Interviewer: The target is a bacterial DUF4129 domain-containing protein: MWILTTIGFFSIVQKPRQSGLTIRSRVATDLDRLRTTYLPTLSATVAGAGTDYPYRATVGREEFALALAQIARDITYANFKGEVARRHGHERERTYSKVWGVLQELEGGSS

The starting nanobody is: QVQLQESGGGLVQPGGSLRLSCAASGSGFRVKFWGWYRQDPGKGRELVALISEYGDTAYAGSVKGRFTISRDNAKNTVYLEMSSLKPEDTAVYYCNALPKFESGTNGNFWGQGTQVTVSS

Here is the predicted structure of the unmutated complex.
């Protein structure tokens, strides 16, 4: 799973023989913010542990499911990119706008 | 400054019940998530139960159906009602409070722990 949220961008997978989940990020502070806002038991951030993402941590499946539900319940903004800019500045918002632009390619069909 | 005060721990026979309480001190302090965790000697803390500000709950599989977490926002207090207690439930139990983002406080807060012992 990939999620783009007002607290960060995360990749969530279950590694082979793992009972819990691995949460990966491009930026260490995204994991720190996730830990302090929704996941108090998210393990300490490990740097350089994988090839695809520079940062990772682990958490239980039930804890992650509850956190995701609470992120959803906390949606009060009318514009996601605007809220990202307000919380994290225009550089982060600009990066997310590029992702939005790439995803417009999904609208491609009969050309 | 926020402090968490746990109560309700003790010695109980197998099959017995206990109610743990944890209250947060400090005016204006609002809690997003309350949690109960437990720790055996030489091990890390494990999740027991969580409750959100919306009343949604999560439980460890080992306690599901036997333990109930609840919260009283007016008293800034979380509870853990423990029933059908087993020797495996013996541990130090910690409450945890994750403050709401706008509370102006950093990180989460832990109580000092309360011992629960289940033995015949």
């Amino acid at each position: 799973m990939w999620i783009l949220t007002t607290i960060g961008f995360f990749s969530i997978v279950q590694k082979p023989r793992q009972s819990g989940l691995t949460i990966r990020s491009r930026v260490a502070t995204d994991l720190d913010r996730l830990r302090t806002t929704y996941l108090p038991t998210l393990s300490a951030t490990v740097a350089g542990a994988g090839t695809d993402y520079p940062y990772r941590a682990t958490v239980g499946r039930e804890e992650f499911a509850l956190a995701l539900a609470q992120i959803a319940r906390d949606i009060t903004y009318a514009n996601f990119k605007g809220e990202v800019a307000r919380r994290h500045g225009h550089e982060r918002e600009r990066t997310y706008s590029k992702v939005w632009g790439v995803l417009q390619e999904l609208e491609g069909g009969s050309s | 400054q926020v402090q968490l005060q746990e109560s309700g721990g003790g010695l109980v026979q197998p099959g017995g019940s206990l109610r743990l309480s944890c209250a947060a001190s400090g005016s204006g302090f609002r809690v997003k998530f309350w949690g109960w965790y437990r720790q055996d000697p030489g091990k890390g803390r494990e999740l027991v139960a969580l409750i959100s500000e919306y009343g949604d709950t999560a439980y460890a599989g080992s306690v599901k159906g036997r333990f109930t977490i609840s919260r009283d926002n007016a008293k800034n207090t979380v509870y853990l009602e423990m029933s059908s207690l087993k020797p495996e439930d013996t541990a130090v139990y910690y409450c945890n409070a994750l403050p709401k983002f706008e509370s102006g406080t950093n990180g989460n807060f832990w109580g000092q722990g309360t011992q629960v012992t289940v033995s015949s």

Designer: All structures and binding effects here are computed predictions, not measurements.

Interviewer: Numbering each chain sequentially, take the nanobody with arginine in place of Lys32 in CDR1 and phenylalanine in place of Tyr59 in CDR2. What happens?

Designer: Lys32 rests against the target's Tyr38 and forms a salt bridge with its Asp74, while Tyr59 only grazes its Glu62. The pair is predicted to improve binding and becomes the reference for the next mutant. Arg32 hydrogen-bonds to the target backbone at Thr36 and Thr37, and Phe59 stays peripheral. This mutant alone cannot apportion the credit.

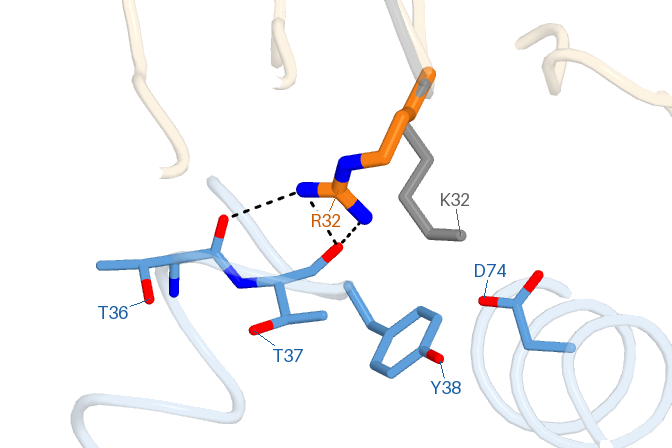
Arginine (orange) in place of Lys32 (gray), with target Thr36, Thr37, Tyr38 and Asp74 in blue. The close-ups each come from a single predicted structure, whose polar contacts are dashed; the text counts only contacts that most of the models share.

Interviewer: What about alanine in place of Pro99, in CDR3?

Designer: Pro99 has no lasting contact with the target. The mutant is predicted to bind far better and becomes the reference. Ala99 makes no lasting contact either, so the effect is presumably indirect: removing proline's backbone constraint may let the loop settle differently.

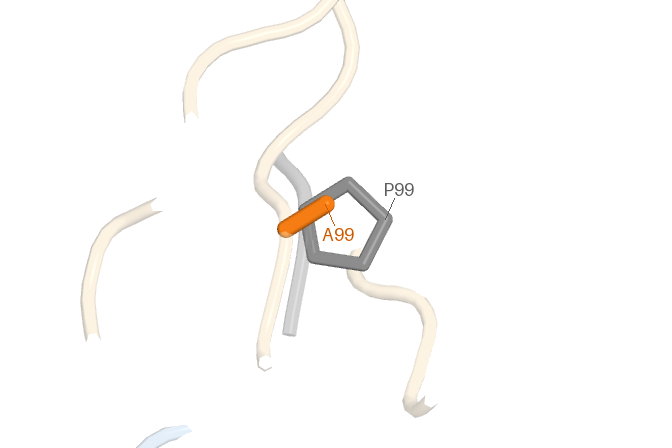
Alanine in place of Pro99, with no target residue close enough to draw.

Interviewer: And tyrosine in place of its neighbor, Leu98?

Designer: Leu98 lies against the target's Thr36, Thr37, Tyr38 and Pro40. Tyrosine comes out behind in the prediction. It gains a hydrogen bond to the Thr36 backbone but loses Thr37 and Tyr38, so the larger ring may fit less well.

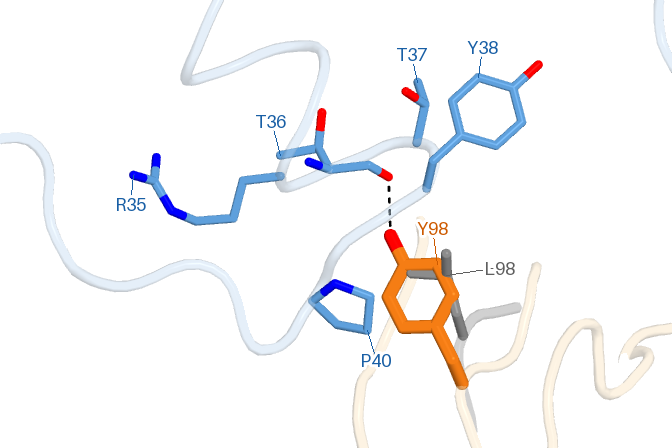
Tyrosine in place of Leu98, near target Thr36, Thr37, Tyr38 and Pro40.

Interviewer: In CDR2, what about asparagine in place of both Glu53 and Tyr54?

Designer: Glu53 hydrogen-bonds to the target's Gln70 but sits near the similarly charged Asp74. Tyr54 leans on Gln70 and Arg73 and hydrogen-bonds to Asp74 and the Arg73 backbone. The pair is predicted to impair binding greatly. Asn53 keeps its hydrogen bond without the repulsion, but Asn54 only touches Arg73. I suspect the lost tyrosine, though neither replacement is isolated.

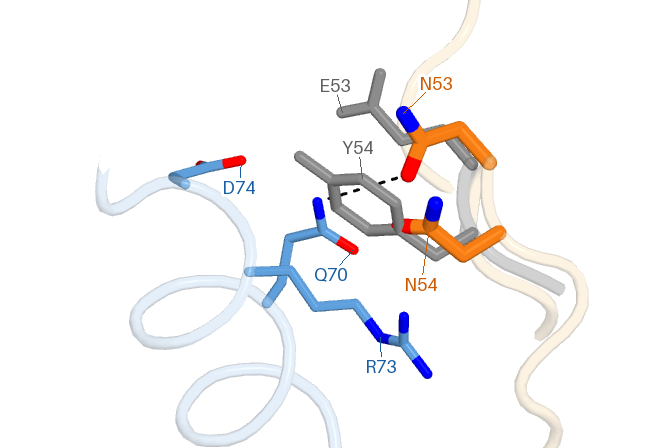
Asparagine in place of Glu53 and Tyr54, near target Gln70, Arg73 and Asp74.

Interviewer: How does methionine in place of Asn108 fare?

Designer: This CDR3 asparagine sits against the target's Pro40. Methionine is predicted to be very harmful. It still touches Pro40, but the binder's Arg32, Leu47 and Asn106 lose contacts, suggesting that the longer side chain disturbs the fit elsewhere.

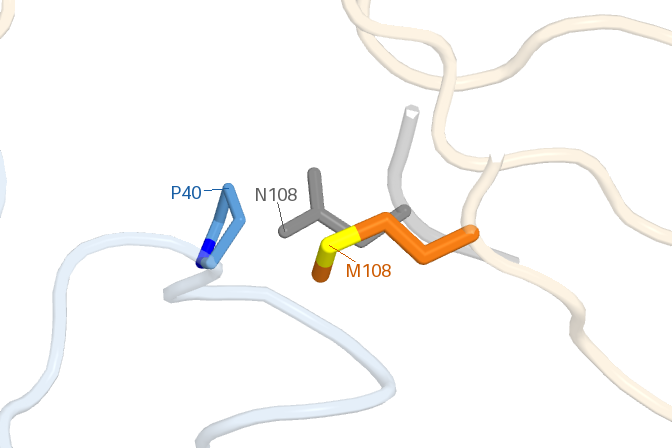
Methionine in place of Asn108, beside target Pro40.

Interviewer: Suppose we put proline in place of Glu53.

Designer: Glu53 has that hydrogen bond to the target's Gln70, with Asp74 uncomfortably near. The mutant is predicted to bind worse. Proline touches Gln70 without bonding to it, and the binder's Arg32 loses its backbone bond to Thr37. Those losses may outweigh removing the repulsion.

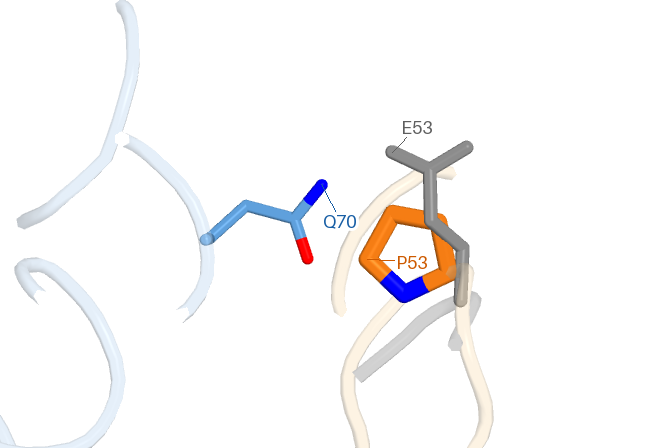
Proline in place of Glu53, beside target Gln70.

Interviewer: What about lysine in place of Tyr54, with glutamate in place of Ala58?

Designer: Tyr54 engages the target's Gln70, Arg73 and Asp74, while Ala58, also in CDR2, just brushes Glu62. Together the replacements come out behind in the prediction. The nanobody shifts on the target, with Glu58 touching Leu66 and forming a salt bridge to Arg73, and Lys54 left without a stable partner. The new bridge apparently cannot offset the losses.

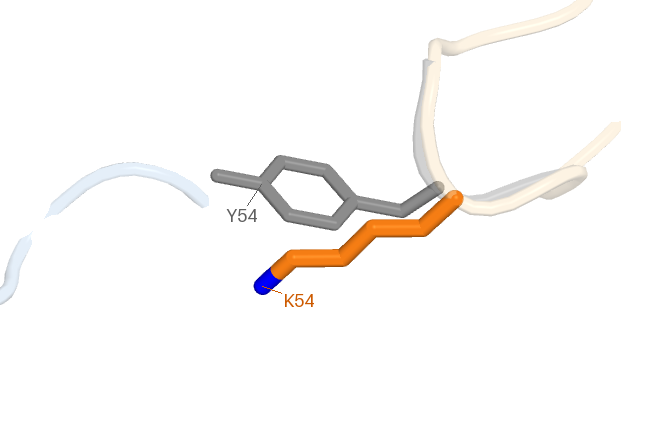
Lysine in place of Tyr54, with the old binder laid onto the new pose and no target residue close enough to draw.

Interviewer: And tyrosine in place of Arg32?

Designer: In the current reference, Arg32 bonds to the target's Thr37 backbone and pairs with Asp74. Tyrosine is predicted to impair binding. It touches Tyr38 and hydrogen-bonds to Gln70 and Asp74, but these probably do not make up for the salt bridge and backbone bond.

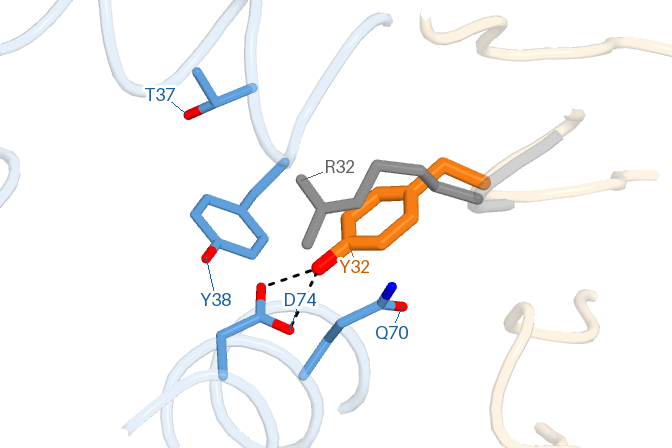
Tyrosine in place of Arg32, near target Thr37, Tyr38, Gln70 and Asp74.

Interviewer: Next door in CDR1, what does leucine in place of Phe33 do?

Designer: Phe33 nestles against the target's Tyr38, Leu66 and Gln70. Leucine comes out ahead in the prediction and joins the reference. It touches Pro40 instead, while the binder's Tyr54 settles against Asp74, Asn106 bonds to the Thr36 backbone, and Glu53 is no longer close to Asp74. A smaller hydrophobic side chain may let its neighbors sit better.

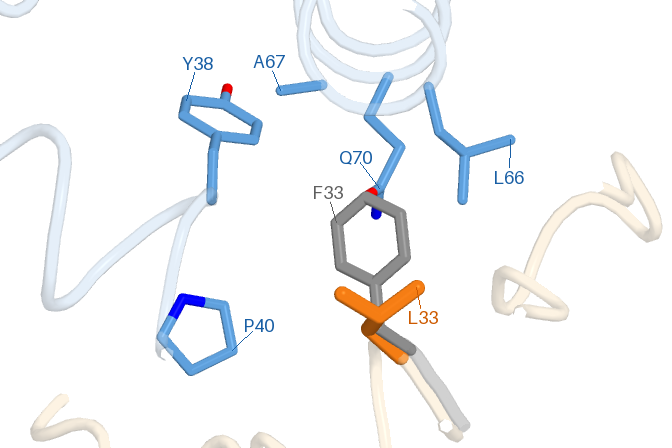
Leucine in place of Phe33, near target Tyr38, Pro40, Leu66 and Gln70.

Interviewer: How about threonine in place of Tyr54?

Designer: Tyr54 now lies against the target's Arg73 and Asp74, hydrogen-bonding to the latter. Threonine is predicted to be harmful. It touches Arg73 and bonds to Gln70 but seems too short to reach Asp74, and the binder's Glu53 is near that like charge again.

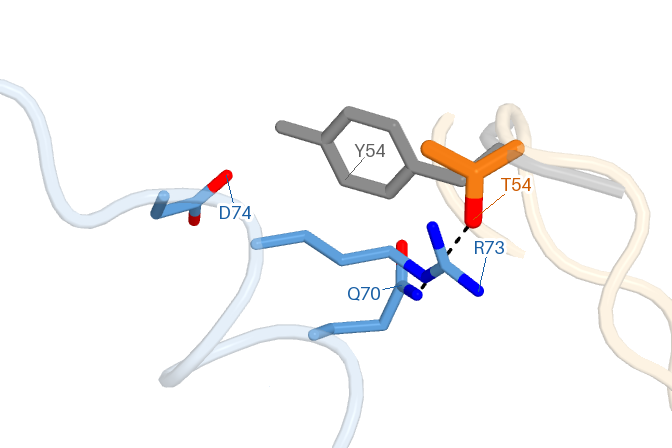
Threonine in place of Tyr54, near target Gln70, Arg73 and Asp74.

Interviewer: What about phenylalanine in place of Leu50, in CDR2?

Designer: Leu50 rests on the target's helix at Glu63 and Leu66. The mutant is predicted to bind far worse. Phenylalanine keeps those partners, but the binder's framework Tyr37 loses its hydrogen bond to Glu63, and its Leu47 and Leu98 lose contacts too. The extra bulk may wedge the surfaces apart.

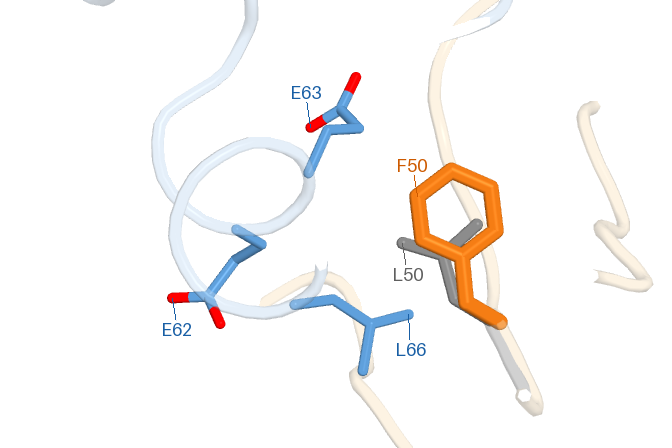
Phenylalanine in place of Leu50, near target Glu62, Glu63 and Leu66.

Interviewer: And histidine in place of Leu98?

Designer: Leu98 now touches the target's Tyr38 and Pro40. Histidine is predicted to be harmless but no help, so leucine stays. It keeps Pro40, touches Thr37 and bonds to the Thr36 backbone, perhaps balancing the loss of Tyr38 and of contacts elsewhere.

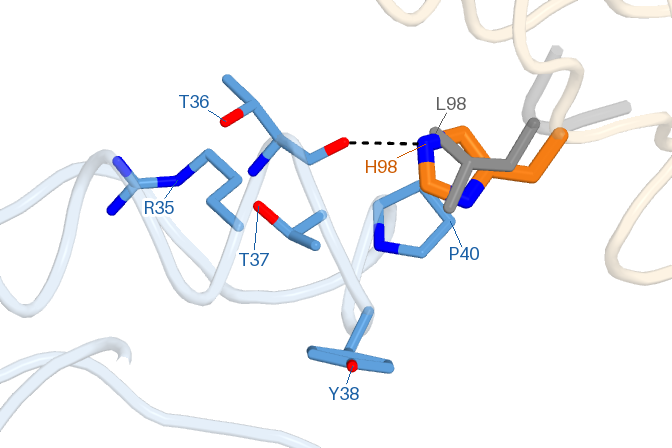
Histidine in place of Leu98, near target Thr36, Thr37, Tyr38 and Pro40.

Interviewer: What does lysine in place of Tyr54 do alone?

Designer: The tyrosine spans the target's Arg73 and Asp74. In the prediction, lysine comes out behind. It touches Arg73 but forms no salt bridge with Asp74, so its charge seems to bring little in return for the lost ring and hydroxyl.

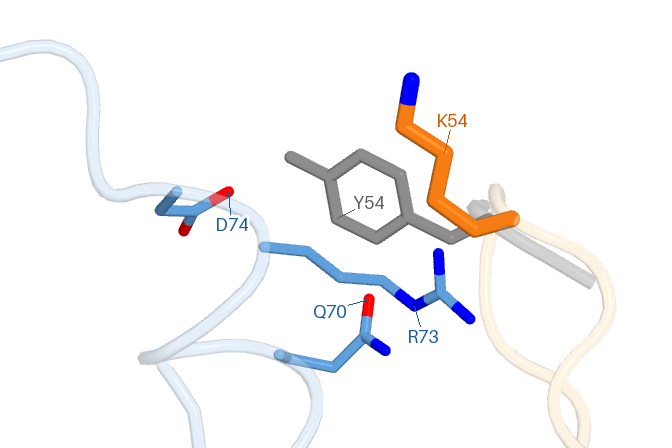
Lysine in place of Tyr54, near target Gln70, Arg73 and Asp74.

Interviewer: Consider lysine in place of Arg32, together with methionine in place of Asn108.

Designer: Arg32 links the target's Thr37 backbone and Asp74, and Asn108 touches Pro40. This combination is predicted to impair binding. Lys32 keeps the backbone bond but not the salt bridge, and Met108 still touches Pro40. Methionine alone was predicted to be harmful earlier, so lysine's share is unclear.

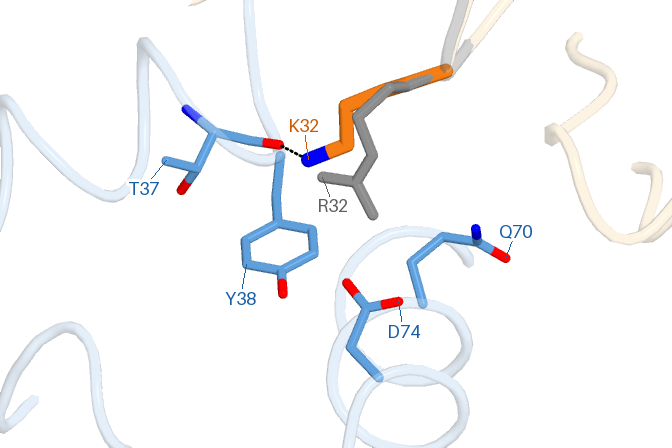
Lysine in place of Arg32, near target Thr37, Tyr38, Gln70 and Asp74.

Interviewer: What about serine in place of Leu98?

Designer: Leucine covers the target's Tyr38 and Pro40. With serine, the nanobody is predicted to bind worse. Ser98 hardly reaches Pro40, and the binder's Tyr37 and Asn106 lose hydrogen bonds. Alongside tyrosine and histidine, this suggests the site suits a medium-sized side chain.

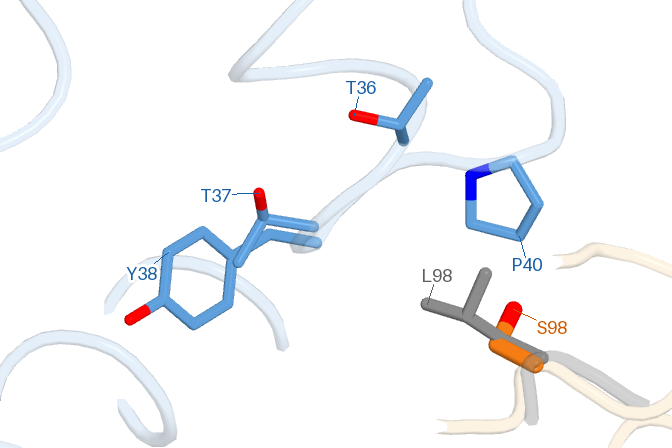
Serine in place of Leu98, near target Thr36, Thr37, Tyr38 and Pro40.

Interviewer: And tyrosine in place of Phe59, restoring the starting residue?

Designer: Phe59 only skims the target's Glu62. Predicted binding is essentially unchanged, and phenylalanine stays. Tyrosine is just as peripheral, which hints that Arg32 supplied the first mutant's gain, although the surrounding design has since changed.

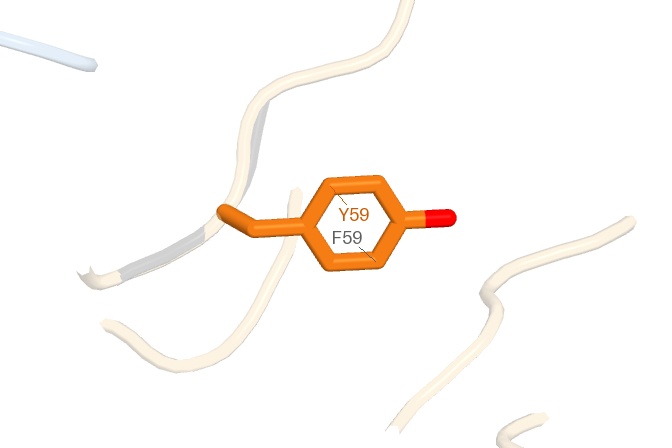
Tyrosine in place of Phe59, with no target residue close enough to draw.

Interviewer: How does arginine in place of Tyr54 fare?

Designer: Tyr54 has its ring against the target's Arg73 and a hydrogen bond to Asp74. Arginine is predicted to be harmful. Yet it touches Arg73, bonds to its backbone and forms a salt bridge with Asp74, so the contacts do not explain the result.

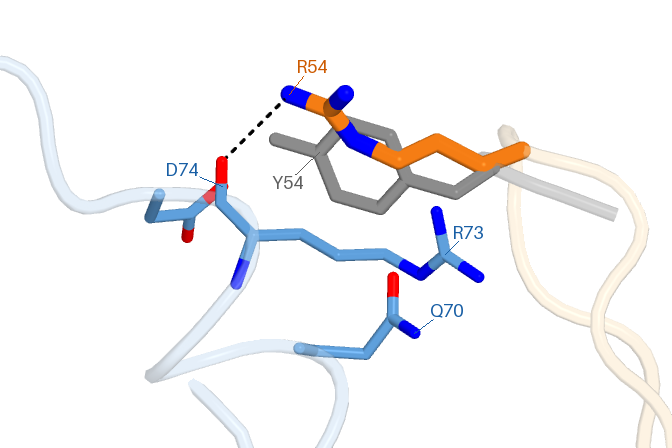
Arginine in place of Tyr54, near target Gln70, Arg73 and Asp74.

Interviewer: What about serine in place of Asn106, in CDR3?

Designer: Asn106 touches the target's Thr36 and hydrogen-bonds to its backbone. The mutant comes out level in the prediction, and asparagine is kept. Serine has only slight contact with Thr36, while the binder's Arg32 gains a backbone hydrogen bond with Gln70. The asparagine's bond may be dispensable, or compensated for.

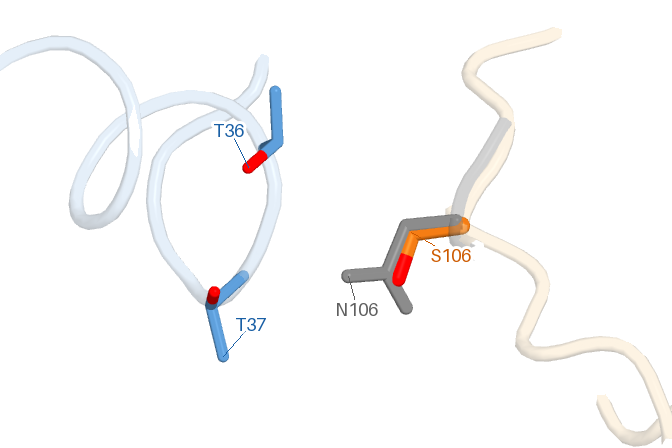
Serine in place of Asn106, near target Thr36 and Thr37.

Interviewer: And isoleucine in place of Tyr54, with asparagine in place of Asp56?

Designer: Both CDR2 residues hold the target's Arg73, Asp56 through a salt bridge, and Tyr54 also bonds to Asp74. The mutant falls far behind in the prediction. Ile54 touches only Arg73, and neutral Asn56 scarcely meets Arg73 or Leu66. Losing the hydrogen bond and salt bridge together is a likely cause, though their shares cannot be separated.

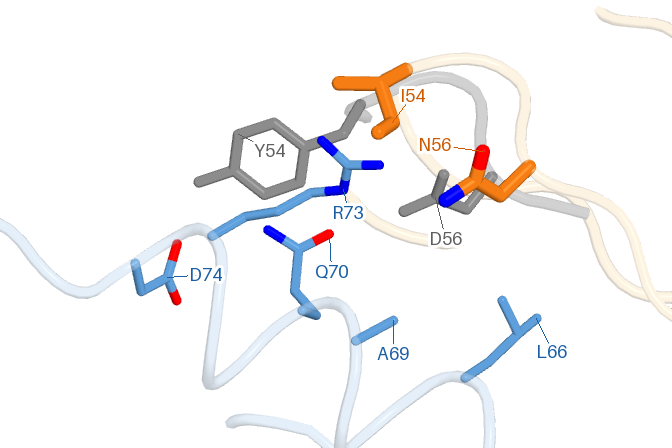
Isoleucine in place of Tyr54 and asparagine in place of Asp56, near target Leu66, Gln70, Arg73 and Asp74.

Interviewer: Which design is best overall?

Designer: The one carrying Arg32, Leu33, Phe59 and Ala99. It is predicted to bind far better than the start, with a confidently modelled interface. Its sequence is: QVQLQESGGGLVQPGGSLRLSCAASGSGFRVRLWGWYRQDPGKGRELVALISEYGDTAFAGSVKGRFTISRDNAKNTVYLEMSSLKPEDTAVYYCNALAKFESGTNGNFWGQGTQVTVSS

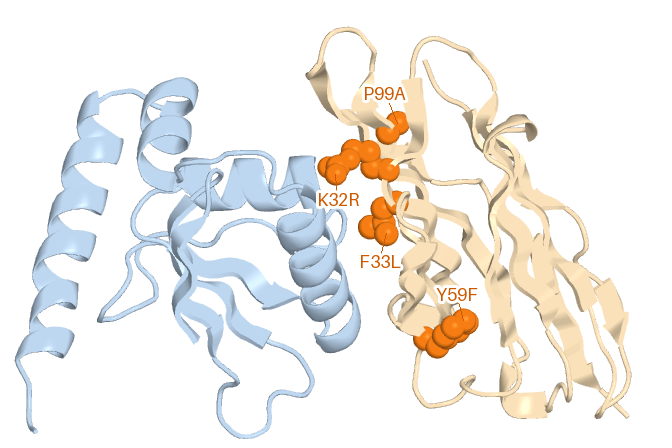
The final complex, with the target pale blue, the binder pale orange and side chains that differ from the start as orange spheres.

Interviewer: So what does this target want from a binder?

Designer: Around the target's Arg73 and Asp74, the predictions favor the binder's Tyr54, which no replacement matches, and Arg32, which reaches both Asp74 and the Thr37 backbone. Acidic Asp56 complements Arg73, though it is never changed alone.

Against the target's Glu63 and Leu66, they favor compact, hydrophobic Leu50, flanked by the binder's framework Tyr37 and Leu47. Near the target's Tyr38 and Pro40, they favor leucine at binder position 33, leucine or histidine at 98, and asparagine at 108, with alanine rather than proline at 99. Positions 59 and 106 tolerate the conservative changes tried.

They argue against phenylalanine at 33 or 50, tyrosine at 32 or 98, serine at 98, proline at 53 and methionine at 108. A new hydrogen bond or salt bridge is no assurance of better predicted binding, particularly when neighboring contacts are lost.